Side-chain replacements in an antibody Fv modelled against a DUF4276 family protein

The starting design was an antibody Fv that sat, through its light chain, on a patch of helices and loops of a DUF4276 family protein from Pseudomonadota. All structures and effects described here were computed, and none was confirmed by experiment.

Target sequence, possibly a single domain: MIRLGISVEGATEREFVTRVLAPVLAQNQVFASPIDMRGRVSLERIDKELSKLMAMFDHVTTFYDFYGFHKRPPGDVYALEDAINGLVPEDKRHRFTPYVQQYEFEALVLAVPGHA

Starting design: VH: DVQLQESGPSLVKPSQTLSLTCSVTGDSITKGYWSWIRKFPGNRLEYMGYVNKGGDPYYNPSLKSRISITRDTSKNQYYLDLNSVTTEDTATYYCANRNPQYWGQGTLVTVSA VL: DIVLTQSPATLSVTPGNSVSLSCRASQSVFGYLHWYQQKSHESPRLLIKYVYSRNSGIPSRFRGRGRGTRFRLSINSVETEDFGMYFCQQSYQYQLTFGGGTKLEIK

Co-folded model of the target and the binder:
Amino acid sequence: MIRLGISVEGATEREFVTRVLAPVLAQNQVFASPIDMRGRVSLERIDKELSKLMAMFDHVTTFYDFYGFHKRPPGDVYALEDAINGLVPEDKRHRFTPYVQQYEFEALVLAVPGHA
Amino acid sequence: DVQLQESGPSLVKPSQTLSLTCSVTGDSITKGYWSWIRKFPGNRLEYMGYVNKGGDPYYNPSLKSRISITRDTSKNQYYLDLNSVTTEDTATYYCANRNPQYWGQGTLVTVSA
Amino acid sequence: DIVLTQSPATLSVTPGNSVSLSCRASQSVFGYLHWYQQKSHESPRLLIKYVYSRNSGIPSRFRGRGRGTRFRLSINSVETEDFGMYFCQQSYQYQLTFGGGTKLEIK
Repeated sequence: MIRLGISVEGATEREFVTRVLAPVLAQNQVFASPIDMRGRVSLERIDKELSKLMAMFDHVTTFYDFYGFHKRPPGDVYALEDAINGLVPEDKRHRFTPYVQQYEFEALVLAVPGHA
Repeated sequence: DVQLQESGPSLVKPSQTLSLTCSVTGDSITKGYWSWIRKFPGNRLEYMGYVNKGGDPYYNPSLKSRISITRDTSKNQYYLDLNSVTTEDTATYYCANRNPQYWGQGTLVTVSA
Repeated sequence: DIVLTQSPATLSVTPGNSVSLSCRASQSVFGYLHWYQQKSHESPRLLIKYVYSRNSGIPSRFRGRGRGTRFRLSINSVETEDFGMYFCQQSYQYQLTFGGGTKLEIK
């Protein structure tokens, strides 16, 4: 059994995690909880909140929009994921997996089988 | 593998324009961001700017209107022009990708009367 | 511009000993901190990207750490090929900047 925290930007992403991701993950004993950042994320906000999230869960991941990322530094999505991972101390990095998506969330929701 | 090589004059007179060419092999310059970086005597590195995938430049504000970075996609080359040089522009000039991870060998340019 | 201040300027070490190089940023760079090595007559070589991540082919004796404005590069059991210049670099802003460097030399 794994308690997974998924940091998200708002209600739409929270609902996607709850309705789509969490049921699939539960089949493999992974119990996902969305944690709503309540708006566009920035590195400043992630840096402030990440240690609290890491204390609450066995593993933490993110689900942020690349193009909507506030004060996004130069580089591609992989550079941003690497930088977010760099905010985590070395001894805790095995418990953290950053994910930033490049497509509009609504387009991904429409592409999910049984939703469109 | 991506390889970059600088070419141009090693000596430039004050007030003239320093012009360098970077030849890129192993990838198309339309698929990446391509930079110029210089290293001064005393080991200080300065990021000068880049040209993006669409050919649009970014310039170090300290170099403002003196710098131009352009490209020729048919030759797979990009260029540095630095106007109105002084002896303080004496440095080893490198072409590189944006990050940078891939660097040219560097070319020493001396600005002297 | 974000100013990166490296210390010490020169570090003398006997091969086999371990060292730690410091880089301080004038403001937080939020994981966008990288380390380069430059040996005599060579181009800079990327060692560590995004604070902790070793670039491909970089030996495990090189380790990065830090957060916010304070970063370190550790070299465990220094080897003779490790002597040269070391630079930190930030990519948090479009205007990339480098530290002034630390020269690692044989004691």

Residues are numbered sequentially along each chain, not by an antibody convention. H: and L: mark the heavy and light chains, and target residues have no prefix.

In CDR-L1, L:Phe30 lay against Leu43, Glu44, Asp47 and Leu87, and L:Tyr32 against Leu43, Pro73 and Ala83. In CDR-L2, L:Tyr50 covered helical Ala79, Asp82 and Ala83, while L:Tyr52 reached Gly86, Pro89, Glu90 and Arg93. In CDR-L3, L:Tyr92 met Leu43 and Pro73, and L:Tyr94 met Pro74. The framework supplied salt bridges from L:Arg63 to Glu90 and from L:Arg67 to Asp47, whose backbone also accepted a hydrogen bond from L:Arg67. Each candidate was made from, and compared with, the best design so far, called the incumbent.

(1) The first candidate combined H:Arg98Ser, L:Phe30Val and L:Tyr52Phe. The arginine, in CDR-H3, had grazed Pro74 and Gly75, while the two rings had packed around Leu43 and Gly86 respectively. The combination was predicted to be strongly unfavorable for binding. No reliable pose emerged, and the starting design stayed. Shrinking L:Phe30 may have uncovered Leu43 and Leu87, but the three effects could not be separated.

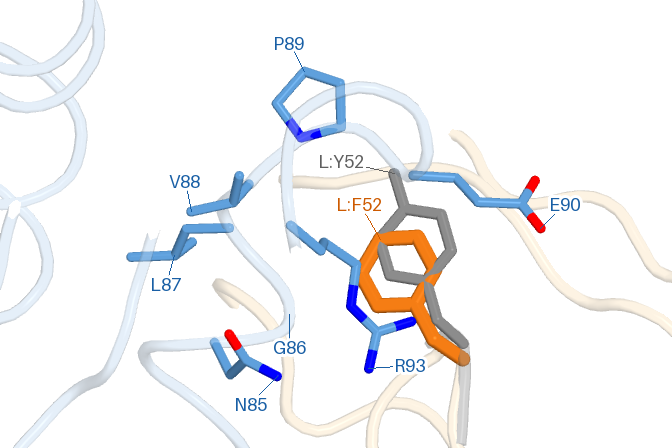
L:Tyr52Phe is overlaid on the earlier pose beside target residues Asn85 to Glu90 and Arg93, with the old side chain gray, the new one orange and the target blue. Only one of the repeated predictions is pictured each time, with dashes for its possible hydrogen bonds; the description keeps to bonds found in a majority of the models.

(2) L:Tyr52Trp enlarged the ring that lay against Gly86, Pro89, Glu90 and Arg93. Set against the target, this candidate showed a large predicted gain in affinity and became the incumbent. The tryptophan kept Gly86, Glu90 and Arg93, exchanged Pro89 for Asn85, and formed a hydrogen bond to the backbone of Val88. Neighboring L:Val51 now packed against Gly86 too. Glycine leaves the backbone exposed, and the indole probably suited this helix end by offering both a broad face and an NH donor.

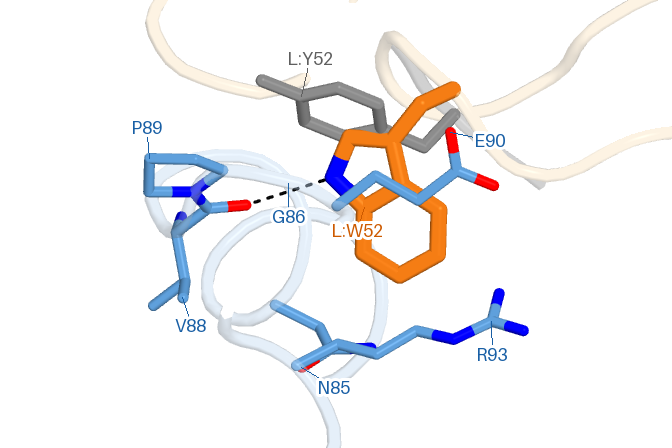
L:Tyr52Trp is shown with Asn85, Gly86, Val88, Pro89, Glu90 and Arg93.

(3) L:Tyr92Asn put a short amide in place of the ring resting on Leu43 and Pro73. It produced much weaker predicted binding and was discarded. The complex could no longer be modelled with confidence. Leucine and proline present hydrocarbon surfaces, which a small polar side chain would probably cover poorly.

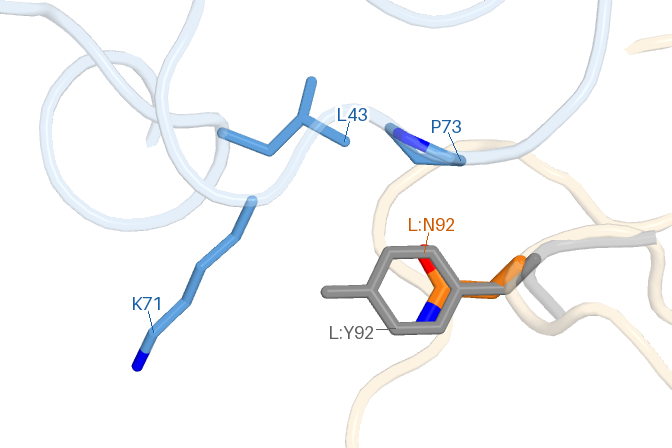
L:Tyr92Asn is overlaid on the earlier pose near Leu43, Lys71 and Pro73.

(4) L:Tyr94Leu changed the CDR-L3 residue that lay on Pro74. In the prediction, this candidate outperformed the incumbent and took its place. Leucine packed against the same proline, so the contacts did not explain the gain, though they suggested that an aliphatic side chain was sufficient here.

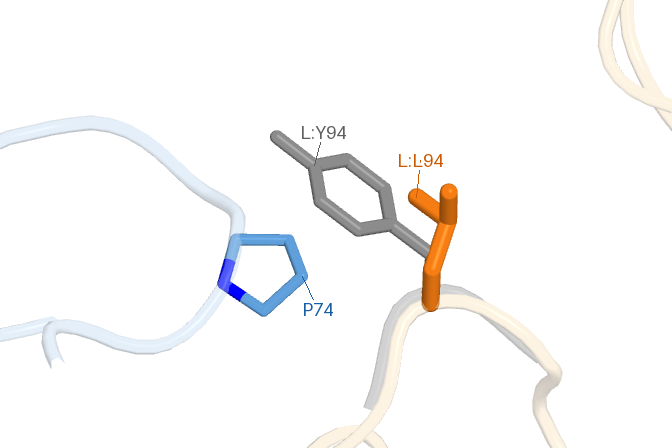
L:Tyr94Leu is shown beside Pro74.

(5) L:Ser91Arg introduced a long, charged side chain where serine had only brushed Pro74. The replacement was computed to be highly unfavorable for binding and was not kept. No dependable pose was found. Arginine may have been too bulky for this position, or its charge too costly to bury near the proline.

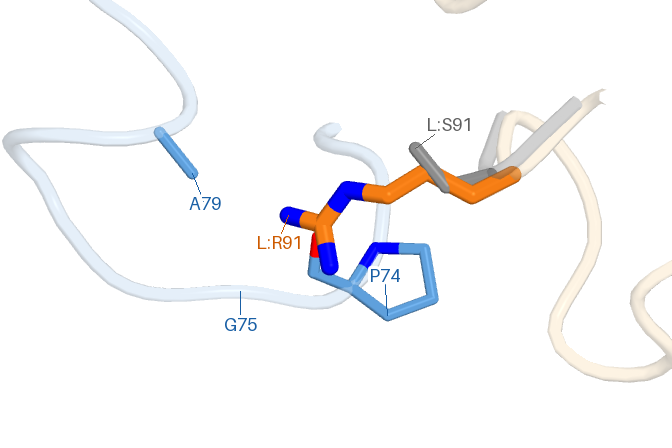
L:Ser91Arg is overlaid on the earlier pose near Pro74, Gly75 and Ala79.

(6) L:Trp52Tyr restored the original residue in place of the tryptophan that packed around Gly86 and bonded to Val88. The modelled result was a large loss in affinity, so tryptophan stayed. Tyrosine returned to Gly86, Pro89, Glu90 and Arg93, giving up Asn85 and the backbone hydrogen bond, and L:Val51 lost touch with Gly86. The reversal supported the reading of candidate 2, now with L:Leu94 present.

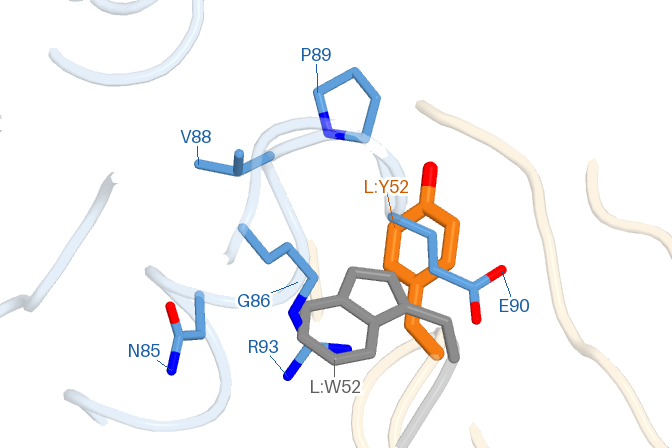
L:Trp52Tyr is shown with Asn85, Gly86, Val88, Pro89, Glu90 and Arg93.

(7) H:Tyr58Phe removed a hydroxyl from a CDR-H2 residue that had no steady contact with the target. It left predicted binding essentially unaltered, and the incumbent stood. Phenylalanine also stayed clear of the target, which presumably explained the indifference.

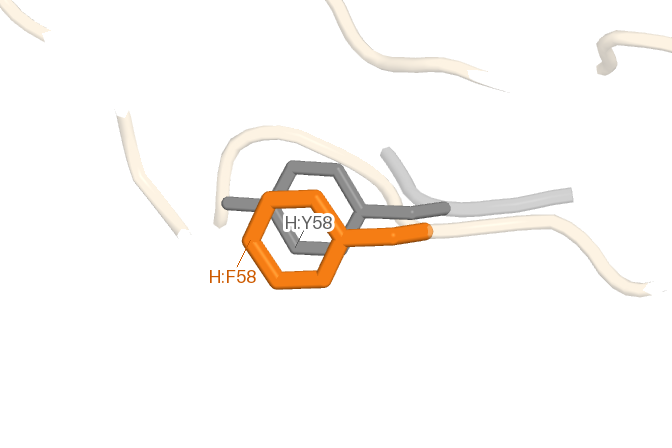
H:Tyr58Phe is shown with no target residue near enough to draw.

(8) H:Thr30Ser trimmed a methyl group from a CDR-H1 residue that also lay outside the interface. This candidate roughly matched the incumbent in the prediction and was not adopted. Serine made no lasting contact either, as expected of a conservative change away from the target.

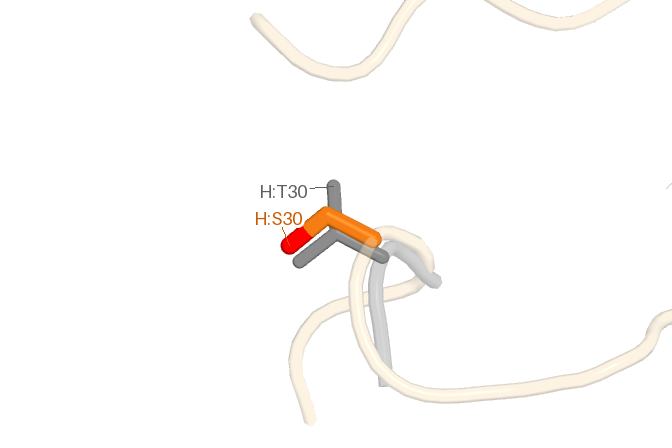
H:Thr30Ser is shown without target residues, none being close by.

(9) L:Trp52Asn substituted an amide for the indole that met Asn85, Gly86, Val88, Glu90 and Arg93. It was predicted to be very unfavorable for binding and was rejected. Unlike tyrosine, asparagine yielded no trustworthy pose. It can donate a hydrogen bond, but it probably lacked the reach and flat surface that this site required.

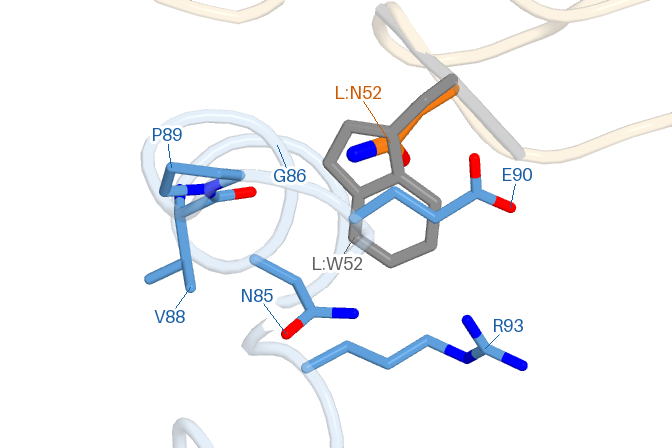
L:Trp52Asn is overlaid on the earlier pose near Asn85, Gly86, Val88, Pro89, Glu90 and Arg93.

(10) L:Tyr50Lys replaced the ring covering Ala79, Asp82 and Ala83. Modelled against the target, the candidate suffered a steep loss in affinity and was dropped. Its placement was uncertain. Although lysine might have paired with Asp82, the result suggested that covering the flat, alanine-rich helix face mattered more than offering an opposite charge.

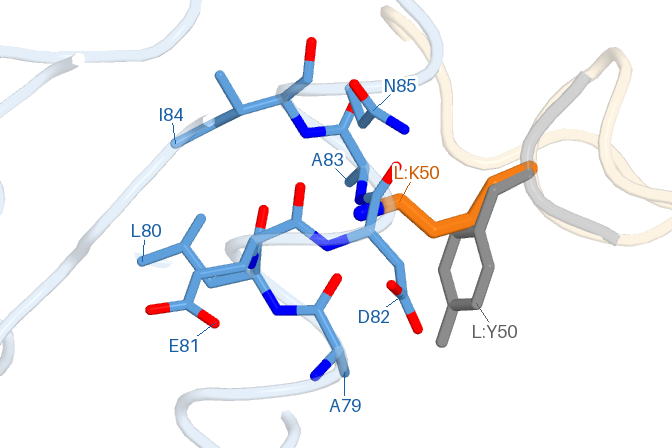
L:Tyr50Lys is overlaid on the earlier pose along target residues Ala79 to Asn85.

(11) L:Tyr92Leu placed a branched hydrocarbon where tyrosine met Leu43 and Pro73. Much weaker binding was predicted, and tyrosine was retained. Again no convincing pose was obtained. Together with candidate 3, this implied that hydrophobicity alone was insufficient, and that the length or flatness of tyrosine helped it span the two target residues.

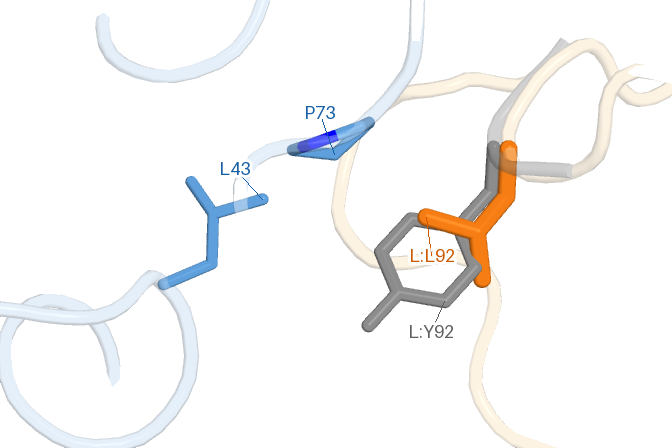
L:Tyr92Leu is overlaid on the earlier pose beside Leu43 and Pro73.

(12) L:Phe30Thr, L:Tyr32Ala and L:Tyr92Arg together removed the rings around Leu43, which between them also touched Glu44, Asp47, Pro73, Ala83 and Leu87. The set fell far below the incumbent in the prediction and was abandoned. The model could not settle on a pose. Dismantling the aromatic cluster was the likely cause, although the share of each replacement was unknown.

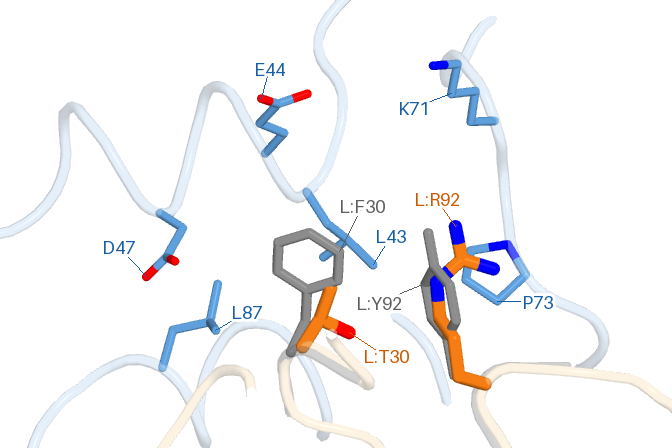
L:Tyr92Arg and L:Phe30Thr are overlaid on the earlier pose near Leu43, Glu44, Asp47, Lys71, Pro73 and Leu87.

(13) This candidate combined H:Asn52Lys, L:Phe30Tyr and L:Arg54Gln. The CDR-H2 asparagine had no steady target contact, the phenylalanine lay on Leu43, Glu44, Asp47 and Leu87, and the CDR-L2 arginine formed a salt bridge with Glu90 in the incumbent. The combination was predicted to be favorable for binding, and all three replacements were carried forward. L:Tyr30 kept the same partners, while neither H:Lys52 nor L:Gln54 held any contact. A hydroxyl might suit the acidic edge of the Leu43 patch, but no new bond accounted for the gain, and no single replacement could be credited. The L:Arg54 salt bridge was evidently dispensable in this combination.

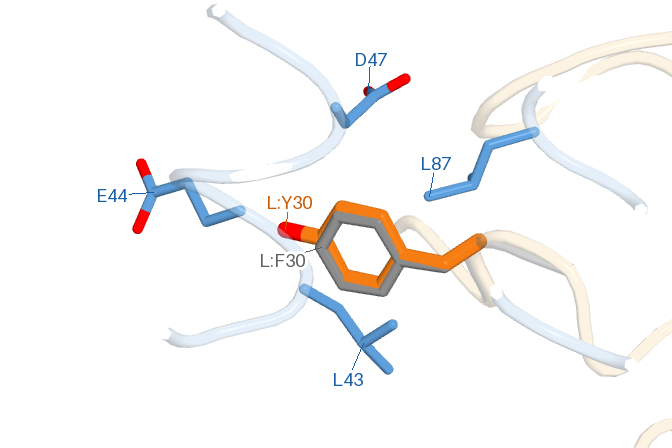
L:Phe30Tyr is shown with Leu43, Glu44, Asp47 and Leu87.

(14) L:Gln93Arg altered a CDR-L3 residue that made only glancing contact with Pro74. The candidate showed a large computed loss in affinity and was set aside. It had no reliable pose. So slight an original contact did not explain this, though arginine may have disturbed the loop carrying L:Tyr92 and L:Leu94.

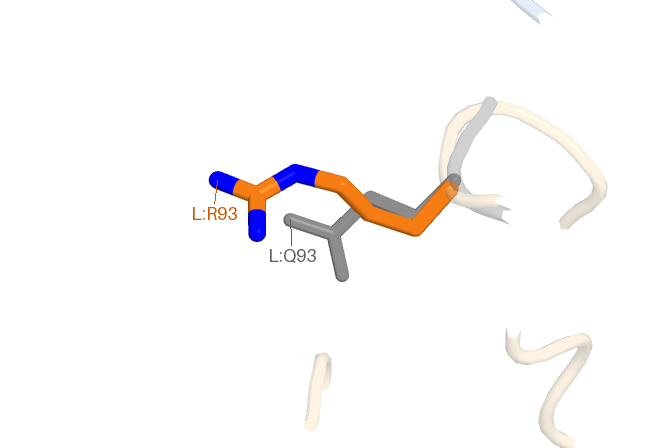
L:Gln93Arg is overlaid on the earlier pose, with no target residue close enough to appear.

(15) H:Lys53Ser, L:Tyr92Asn and L:Leu96Phe were introduced together. Of the old residues, only the tyrosine touched the target steadily, at Leu43 and Pro73. The set produced weaker predicted binding, and the incumbent remained. L:Asn92 merely skimmed Leu43, Pro73 and Pro74, L:Phe96 gained packing against Pro74, and H:Ser53 stayed out of contact. The loss was milder than with L:Tyr92Asn alone in candidate 3. The new ring may have compensated in part, but the incumbent had also changed since then.

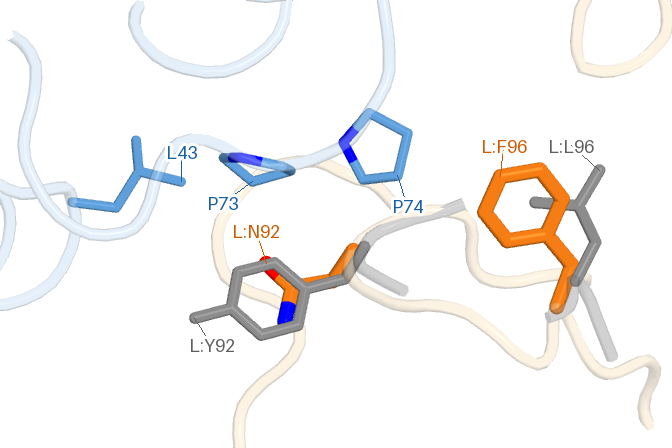
L:Tyr92Asn and L:Leu96Phe are shown with Leu43, Pro73 and Pro74.

(16) L:Tyr30Lys, L:Tyr92Ile and L:Gln93Val replaced two rings flanking Leu43 and the glutamine at the fringe of Pro74. The candidate was predicted to underperform the incumbent by a wide margin and was not kept. No credible pose remained. The individual effects were unresolved, but the result agreed with earlier losses on removing rings from around Leu43, despite the acidic residues available to lysine.

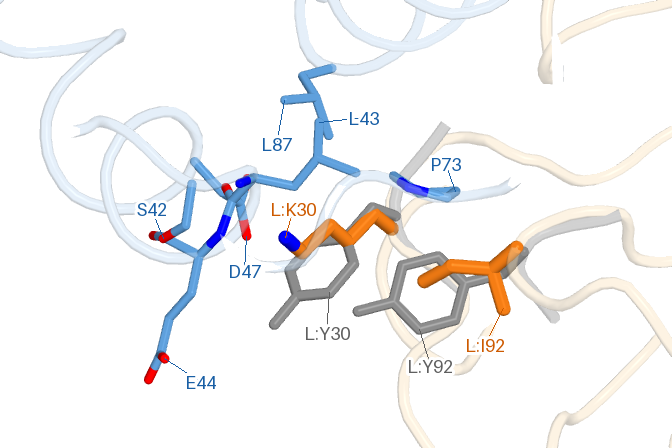
L:Tyr30Lys and L:Tyr92Ile are overlaid on the earlier pose near Ser42, Leu43, Glu44, Asp47, Pro73 and Leu87.

(17) L:Leu94Phe put an aromatic ring in place of the leucine lying on Pro74. It was predicted to be about neutral for binding, and leucine stayed. Phenylalanine packed against the same proline. Since leucine had surpassed tyrosine, the earlier drawback may have been the hydroxyl rather than the ring, although the two comparisons used different incumbents.

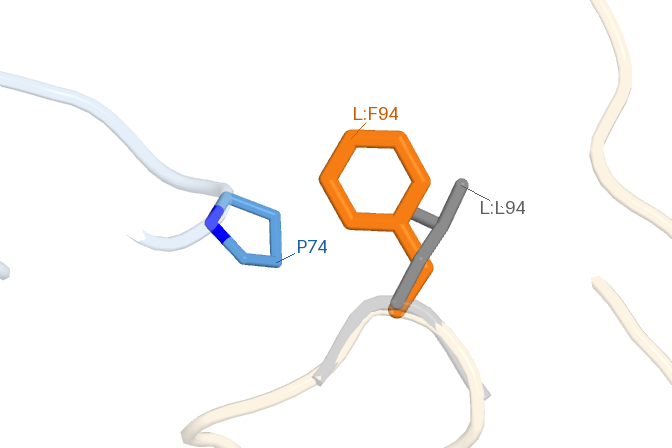
L:Leu94Phe is shown beside Pro74.

The best design overall was candidate 13, which carried H:Asn52Lys, L:Phe30Tyr, L:Tyr52Trp, L:Arg54Gln and L:Tyr94Leu. Its interface was modelled with confidence, and it was predicted to bind far better than the starting design.

Final design: VH: DVQLQESGPSLVKPSQTLSLTCSVTGDSITKGYWSWIRKFPGNRLEYMGYVKKGGDPYYNPSLKSRISITRDTSKNQYYLDLNSVTTEDTATYYCANRNPQYWGQGTLVTVSA VL: DIVLTQSPATLSVTPGNSVSLSCRASQSVYGYLHWYQQKSHESPRLLIKYVWSQNSGIPSRFRGRGRGTRFRLSINSVETEDFGMYFCQQSYQLQLTFGGGTKLEIK

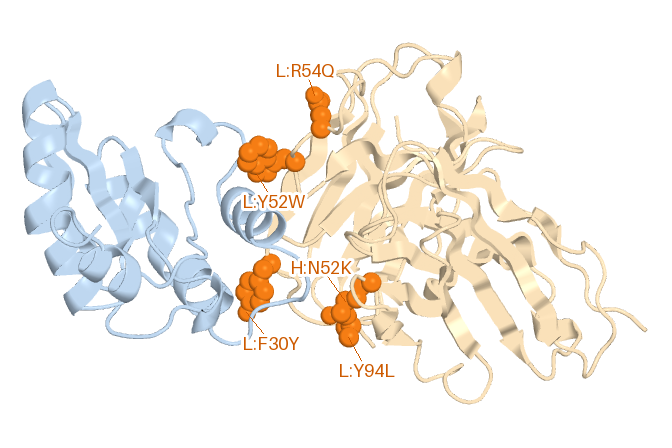
The final complex is shown with the target pale blue, the binder pale orange and the side chains that differ from the start as orange spheres.

For this target, the predictions favored an interface carried by light-chain aromatic residues. The clearest preference was for tryptophan at L:52, lying over Gly86 and hydrogen bonding to the Val88 backbone, with L:Val51 packed alongside. They also favored tyrosine at L:50 over the alanine-rich helix and at L:92 across Leu43 and Pro73. Rings at L:30 and L:32 completed the cover of Leu43, although these positions were changed only in combinations. Pro74 was best served by a nonpolar residue at L:94, either leucine or phenylalanine. L:Arg63 and L:Arg67 kept their salt bridges to Glu90 and Asp47, but their importance was never tested.

The predictions disfavored a smaller residue at L:52, lysine at L:50, nonaromatic residues at L:92, and arginine at L:91 or L:93. Conservative heavy-chain replacements away from the interface made little difference. Broad side chains fitted to the target's leucine, proline, alanine and glycine surfaces were favored over positive charges placed near its acidic residues.